# Substitutions in a minibinder against ribosomal protein uS19

The site on small ribosomal subunit protein uS19 from Candidatus Woesearchaeota archaeon poses a mixed chemical problem. A binder has to cover aromatic and methionine side chains while accommodating exposed backbone groups and nearby charges of both signs. Nothing here is measured: structures and outcomes alike are computed.

Target sequence: MAKILRWYGKTDEEIKALPFKEFLNFVPSRARRTLQREMTQQQKRLMQKLSTDDRDLKTRSSNVIIVPSMLGKTIKIYNGKEYFPVEINSEMLGHYLGEFVITRKMVTHGSAGLGATKSSRAVSAK

Starting 68-residue minibinder: SSSELVYNLYFLLGRLRRMVRSGMASPREIRRVVRELIRVMRRLLRMGRKYAKMVRSAARNIRRILRQ

Folding the sequences together gives this model.
Amino acid sequence: MAKILRWYGKTDEEIKALPFKEFLNFVPSRARRTLQREMTQQQKRLMQKLSTDDRDLKTRSSNVIIVPSMLGKTIKIYNGKEYFPVEINSEMLGHYLGEFVITRKMVTHGSAGLGATKSSRAVSAK
Amino acid sequence: SSSELVYNLYFLLGRLRRMVRSGMASPREIRRVVRELIRVMRRLLRMGRKYAKMVRSAARNIRRILRQ
Repeated sequence: MAKILRWYGKTDEEIKALPFKEFLNFVPSRARRTLQREMTQQQKRLMQKLSTDDRDLKTRSSNVIIVPSMLGKTIKIYNGKEYFPVEINSEMLGHYLGEFVITRKMVTHGSAGLGATKSSRAVSAK
Repeated sequence: SSSELVYNLYFLLGRLRRMVRSGMASPREIRRVVRELIRVMRRLLRMGRKYAKMVRSAARNIRRILRQ
């Protein structure tokens, strides 16, 4: 039984229904500022793939910000050598996808303490 | 803002696909989401011609989704 993860008191279903402005209230300031300005091309491209039935969710950009539509999806990100799959959960929302990519060894190099810590817990639990 | 419109565009497209795939959404509910999609697409076009490709792709996507 998976414990129901809650993000700021919200279930996955509630998160997926979040309007853009409400989602931004929970996003760290750097990512929030980026989204308020203009999404990158890679961000838009990935979101377009999510809106289709495309099962090949890939990106080369570690600067993609994790949004509610990505919740529960597995996204492959290029780490310089190969595409590494990352399963998106609610604890990752508002963080950059690159924070969850293993580029060298351990994940302790993450810059976002909360997201990196929870991501490390999920991975290191084995 | 343009980011909000882009976010809403892909959010609504995903919702539309899930509604159609599930088979549990009424035609009225589907039409409502399509109307919202068209509203967002028109707003994007008013913000700039650089969104024309995105809007055309979305229109194609809607037609593909509804044909299922």

The binder meets the site mainly through helix 1, with support from helix 3. Each candidate is made from and compared with the baseline, the best design so far.

## Y7→L

Binder Y7, in helix 1, lies against target P19, F20, F23, V67 and P68 and hydrogen-bonds to the L18 backbone. In silico, the leucine variant's affinity declines sharply relative to the baseline. No reliable pose emerges. Leucine probably cannot fill the ring's space, and it has no hydroxyl for the hydrogen bond.

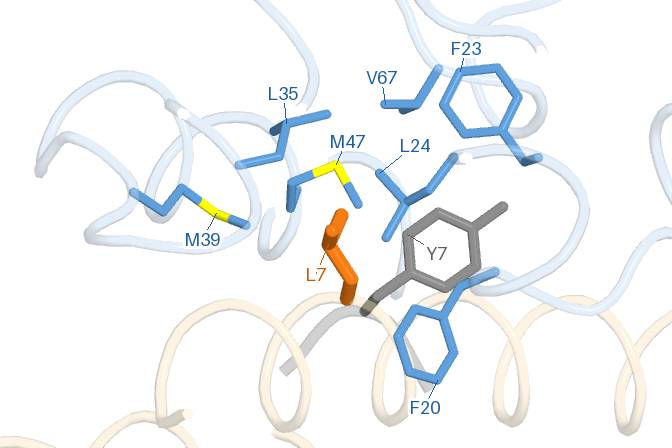
Y7→L, with the old side chain gray, the new one orange, and target residues including F20, F23 and V67 blue. Throughout, dashed lines are the polar contacts of just the one model drawn; some don't hold up in repeat predictions, and the text doesn't count them.

## S3→T/R21→E

In helix 1, binder S3 touches target F20 and M39 and hydrogen-bonds to the L35 and M39 backbone, while binder R21 pairs with target D53. When both substitutions are introduced, predicted binding is weakened. The binder's placement becomes uncertain. Crowding by threonine's methyl group or repulsion between glutamate and D53 could each be responsible.

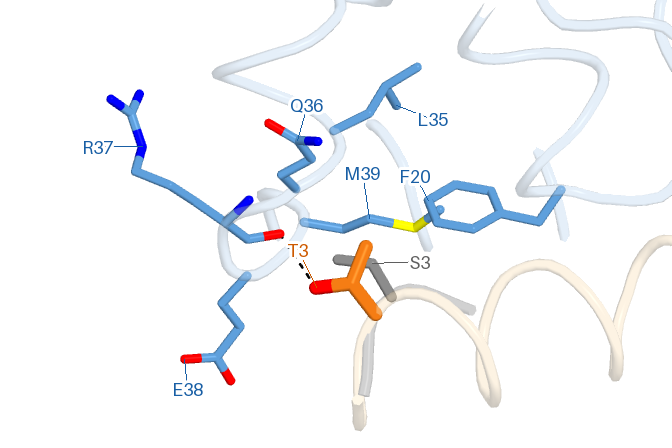
S3→T beside target F20, L35 and M39.

## S3→L/Y7→I

Binder S3 and Y7 both contact target F20 and hydrogen-bond to the target backbone. This candidate is predicted to be a far weaker binder than the baseline. It finds no convincing pose. Losing both hydroxyls is a plausible cause, although the substitutions cannot be judged separately.

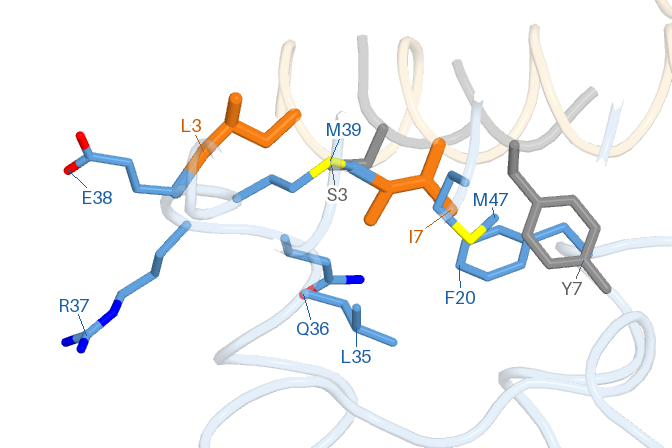
S3→L/Y7→I near target F20, L35, M39 and M47.

## R17→D

Binder R17, further along helix 1, hydrogen-bonds to the backbone of target S51 and rests on T52. The modelled complex bearing aspartate is about as tight as the baseline's. D17 makes no lasting contact, but binder R64 picks up a hydrogen bond to the S51 backbone, which may compensate.

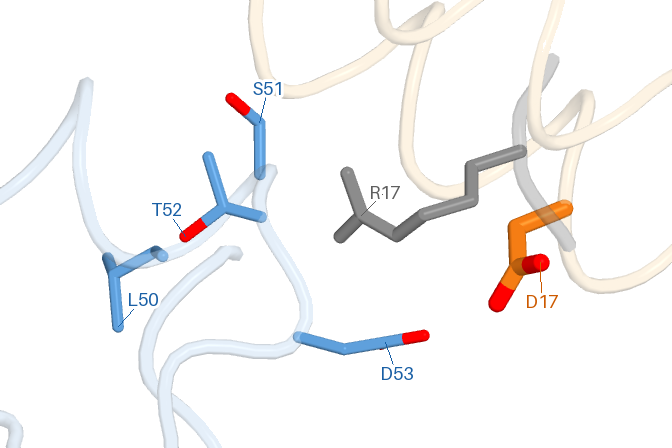
R17→D near target S51, T52 and D53.

## G14→A

Binder G14 sits in helix 1 without a stable target contact. In silico, the alanine variant's affinity is on par with the baseline. Alanine does not engage the target either, and its greater helix propensity brings no evident benefit.

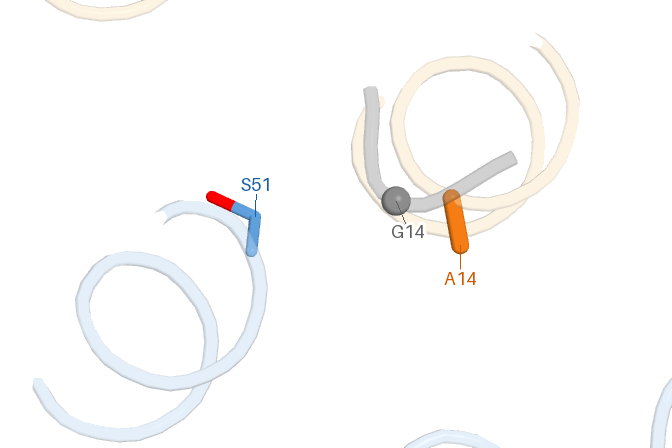
G14→A with target S51.

## R17→K

Lysine replaces binder R17, which contacts target S51 and T52, with a smaller group of the same charge. With this substitution, predicted binding improves, and the candidate becomes the baseline. In this model K17 loses arginine's contacts and lies near target K73, another positive charge, so the contacts do not explain the gain.

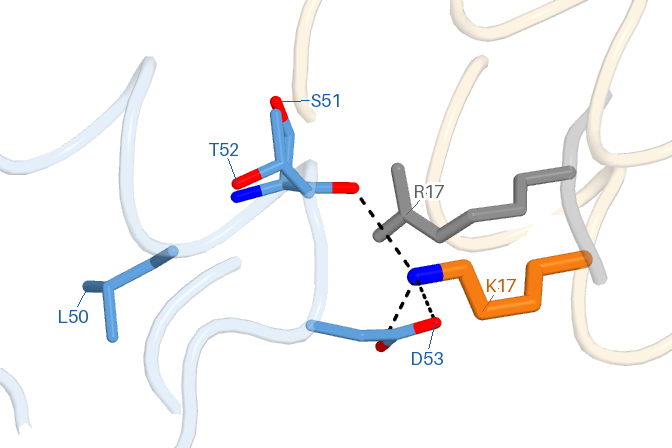
R17→K near target S51, T52 and D53.

## Y7→F

Binder Y7 combines ring packing with a hydrogen bond to the target L18 backbone, and phenylalanine removes only its hydroxyl. The variant is predicted to be a weaker binder than the baseline. F7 still meets target F20, F23, V67 and P68 but loses L18 and P19. Binder S3 also leaves target F20, and binder Y51 loses a hydrogen bond to target E38. The penalty is milder than leucine's, suggesting that ring and hydroxyl both contribute.

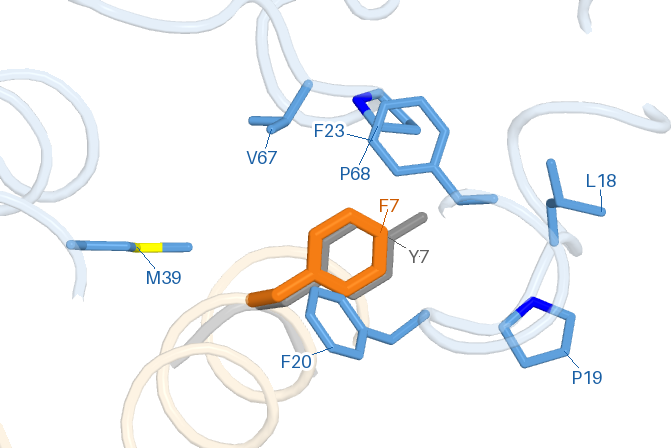
Y7→F among target L18, P19, F20, F23, V67 and P68.

## Y10→L

Binder Y10, in helix 1, covers target M47, Q48 and S51. The complex bearing leucine is expected to be looser than the baseline's. L10 keeps M47 and S51 and trades Q48 for target L50 and S69, while binder M54 moves from target K44 to M47 and Q48. A broad ring may suit this partly polar surface better than a branched aliphatic group.

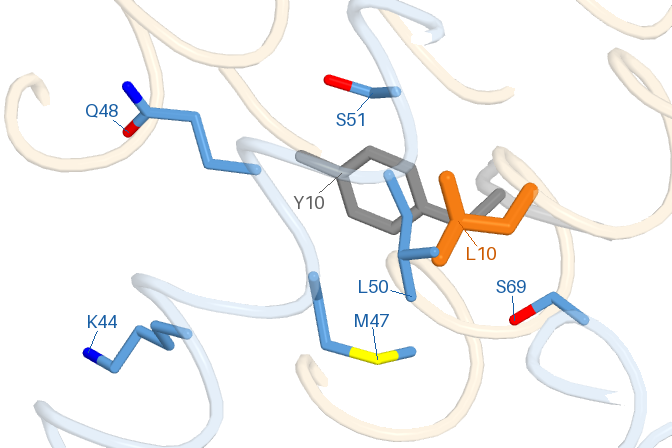
Y10→L against target M47, Q48, L50, S51 and S69.

## E4→A/N61→H

Binder E4, in helix 1, leans on target F20, and binder N61, in helix 3, hydrogen-bonds to the backbone and side chain of target S51. Computed affinity falls far below the baseline's. No dependable pose remains. Alanine may leave F20 uncovered, or histidine may not fit where the amide does.

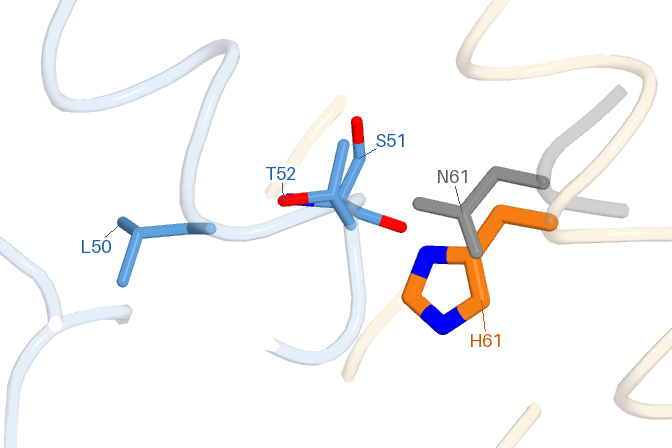
N61→H beside target L50, S51 and T52.

## S3→N

Binder S3 tucks against the target backbone at L35 and M39. When asparagine is introduced, predicted binding is greatly weakened. The binder can no longer be placed with confidence. Asparagine can also form hydrogen bonds, so polarity alone seems insufficient here, and size probably matters.

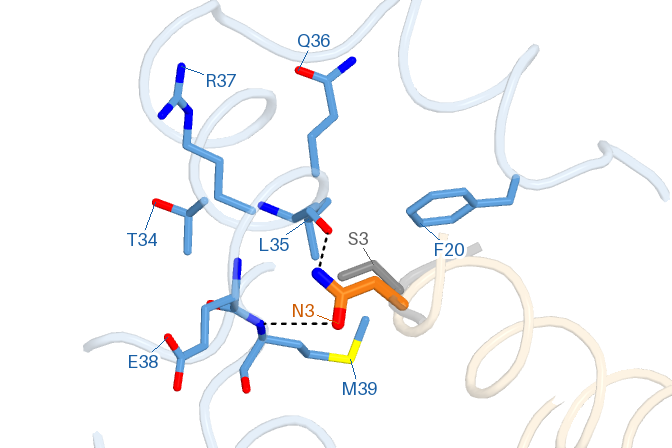
S3→N near target F20 and the stretch from T34 to M39.

## V6→E

Binder V6, in helix 1, sits against target M39 and M47. As a variant of the baseline, V6→E is a weaker binder in the prediction. E6 keeps M39 and forms a salt bridge with target K44, but the pose shifts. Binder E4 now pairs with target K21, and binder S3 swaps its backbone partner M39 for target R37. Binder Y7 loses its bond to target L18. The new ion pairs apparently do not repay the disturbed fit.

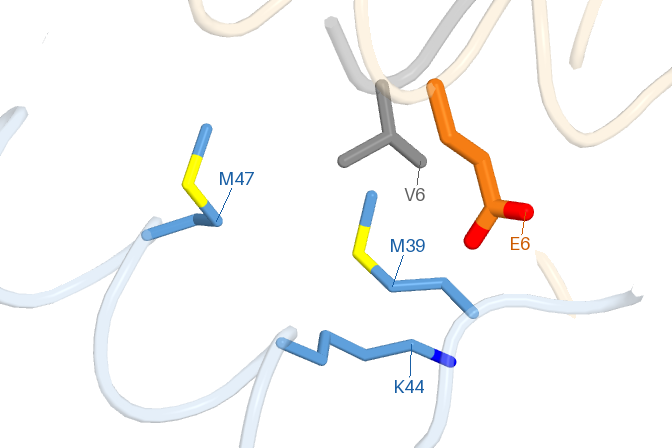
V6→E with target M39, K44 and M47.

## E4→D

Binder E4 rests on target F20, and aspartate shortens it by a methylene. The modelled complex is likely looser than the baseline's. D4 still touches F20, but binder Y7 gains target M39 while losing P19, F23 and the L18 hydrogen bond. The cost may therefore come indirectly, from unseating the tyrosine.

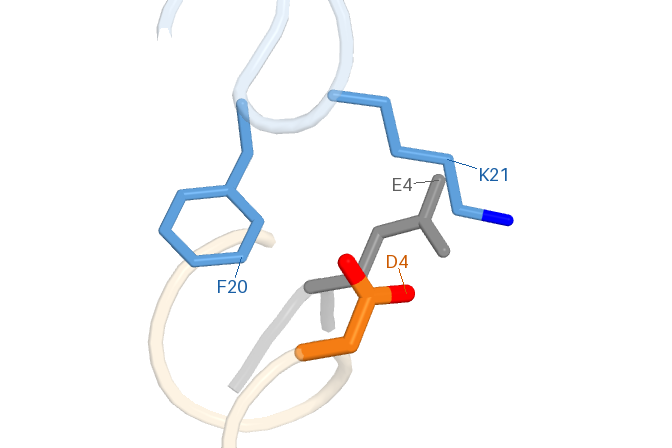
E4→D beside target F20 and K21.

## K50→R

Binder K50, in helix 3, forms a salt bridge with target E38. In silico, the arginine variant's affinity roughly matches the baseline's. R50 keeps the bridge and lies near the positive target K44, so the two cations appear interchangeable.

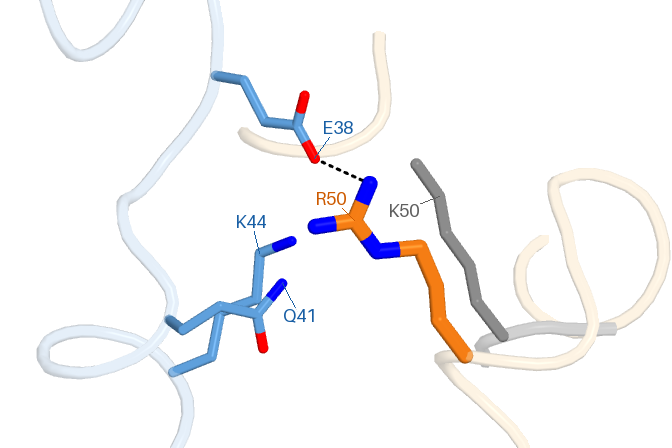
K50→R near target E38, Q41 and K44.

## S3→V

Valine puts a branched, nonpolar group where binder S3 hydrogen-bonds to the backbone of target L35 and M39. With it, predicted binding is severely weakened. No trustworthy pose results. Together with asparagine, this suggests that the position needs both small size and a hydroxyl.

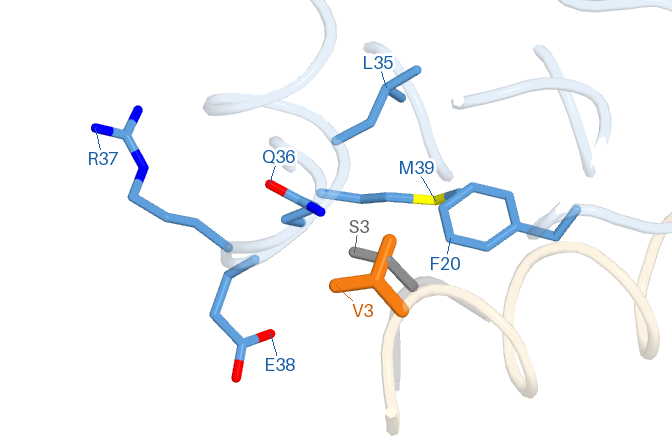
S3→V beside target F20, L35 and M39.

## N8→S/F11→R

In helix 1, binder N8 only grazes target F20, while binder F11 lies on target K16 and A17. This candidate is predicted to be a much stronger binder and becomes the baseline. S8 has no persistent contact, R11 keeps A17, and binder Y51 loses its bond to target E38. These contacts do not account for the gain. Arginine might suit an exposed edge better than phenylalanine, but neither substitution is tested alone.

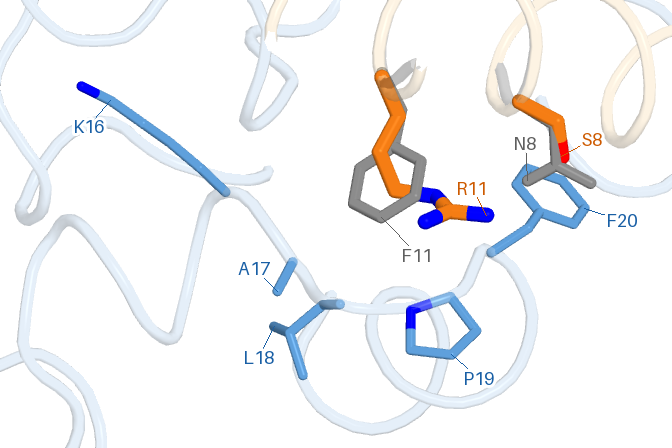
N8→S/F11→R along target K16 to F20.

## K17→N/S57→Q

In the current baseline, binder K17 hydrogen-bonds to the target S51 backbone and pairs with D53, while staying near K73. Binder S57, in helix 3, hydrogen-bonds to target Q48. The complex bearing both substitutions is expected to be looser. N17 disengages, and Q57 only brushes target Q48 and T52, although binder R64 gains a bond to the S51 backbone. Lost polar contacts at either position could explain the decline.

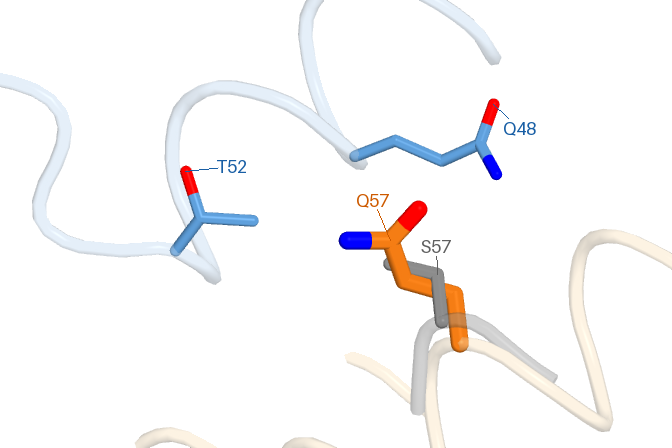
S57→Q near target Q48 and T52.

## S2→K/K50→S

Binder S2, at the start of helix 1, skims target E38, while binder K50 pairs with E38 close to target K44. Computed affinity stays level with the baseline, which is retained. K2 likewise only skims E38, S50 has no stable contact, and binder Y7 loses target V67. The salt bridge may be worth little next to a repelling K44, or the added lysine may offset its loss.

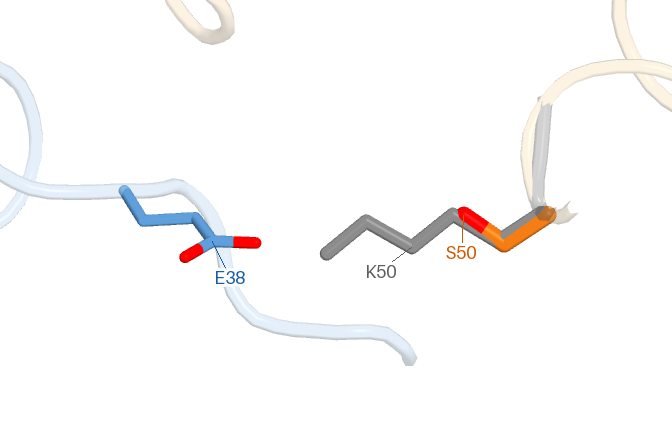
K50→S with target E38.

## N8→S/F11→R/R17→K and what the target wants

The best design carries R17→K and N8→S/F11→R, and its interface is confidently modelled. It is predicted to bind far more strongly than the starting design.

Final sequence: SSSELVYSLYRLLGRLKRMVRSGMASPREIRRVVRELIRVMRRLLRMGRKYAKMVRSAARNIRRILRQ

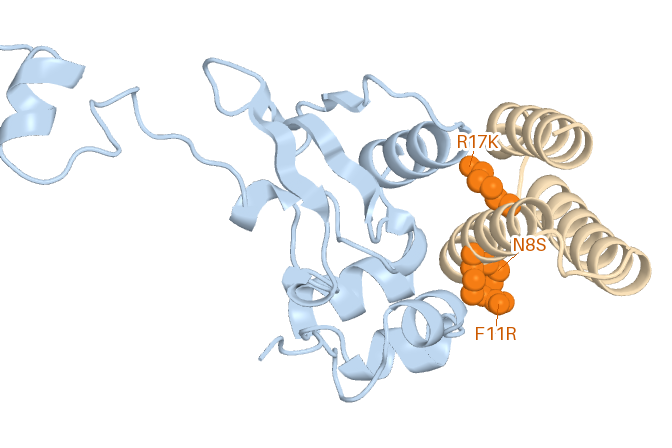
The final complex, with the target pale blue, the binder pale orange, and the side chains from N8→S/F11→R/R17→K as orange spheres.

The predictions favor a closely fitted start to binder helix 1: serine at 3 against the target L35 and M39 backbone, and tyrosine at 7, with its ring among the hydrophobic side chains around target F20 and its hydroxyl reaching L18. Around these, they favor glutamate over aspartate at 4, nonpolar valine at 6 against the target methionines, and tyrosine over leucine at 10.

Further out, they favor lysine at binder position 17 and the combination of serine at 8 with arginine at 11, for reasons that remain unclear. Binder R21, S57 and N61 make polar contacts that seem worth keeping, although each is changed only alongside another substitution. Binder positions 2, 14 and 50 tolerate the changes tried.

The predictions disfavor larger side chains at 3, aliphatic ones at 7, and new salt bridges that come at the expense of the backbone hydrogen bonds made by these two positions.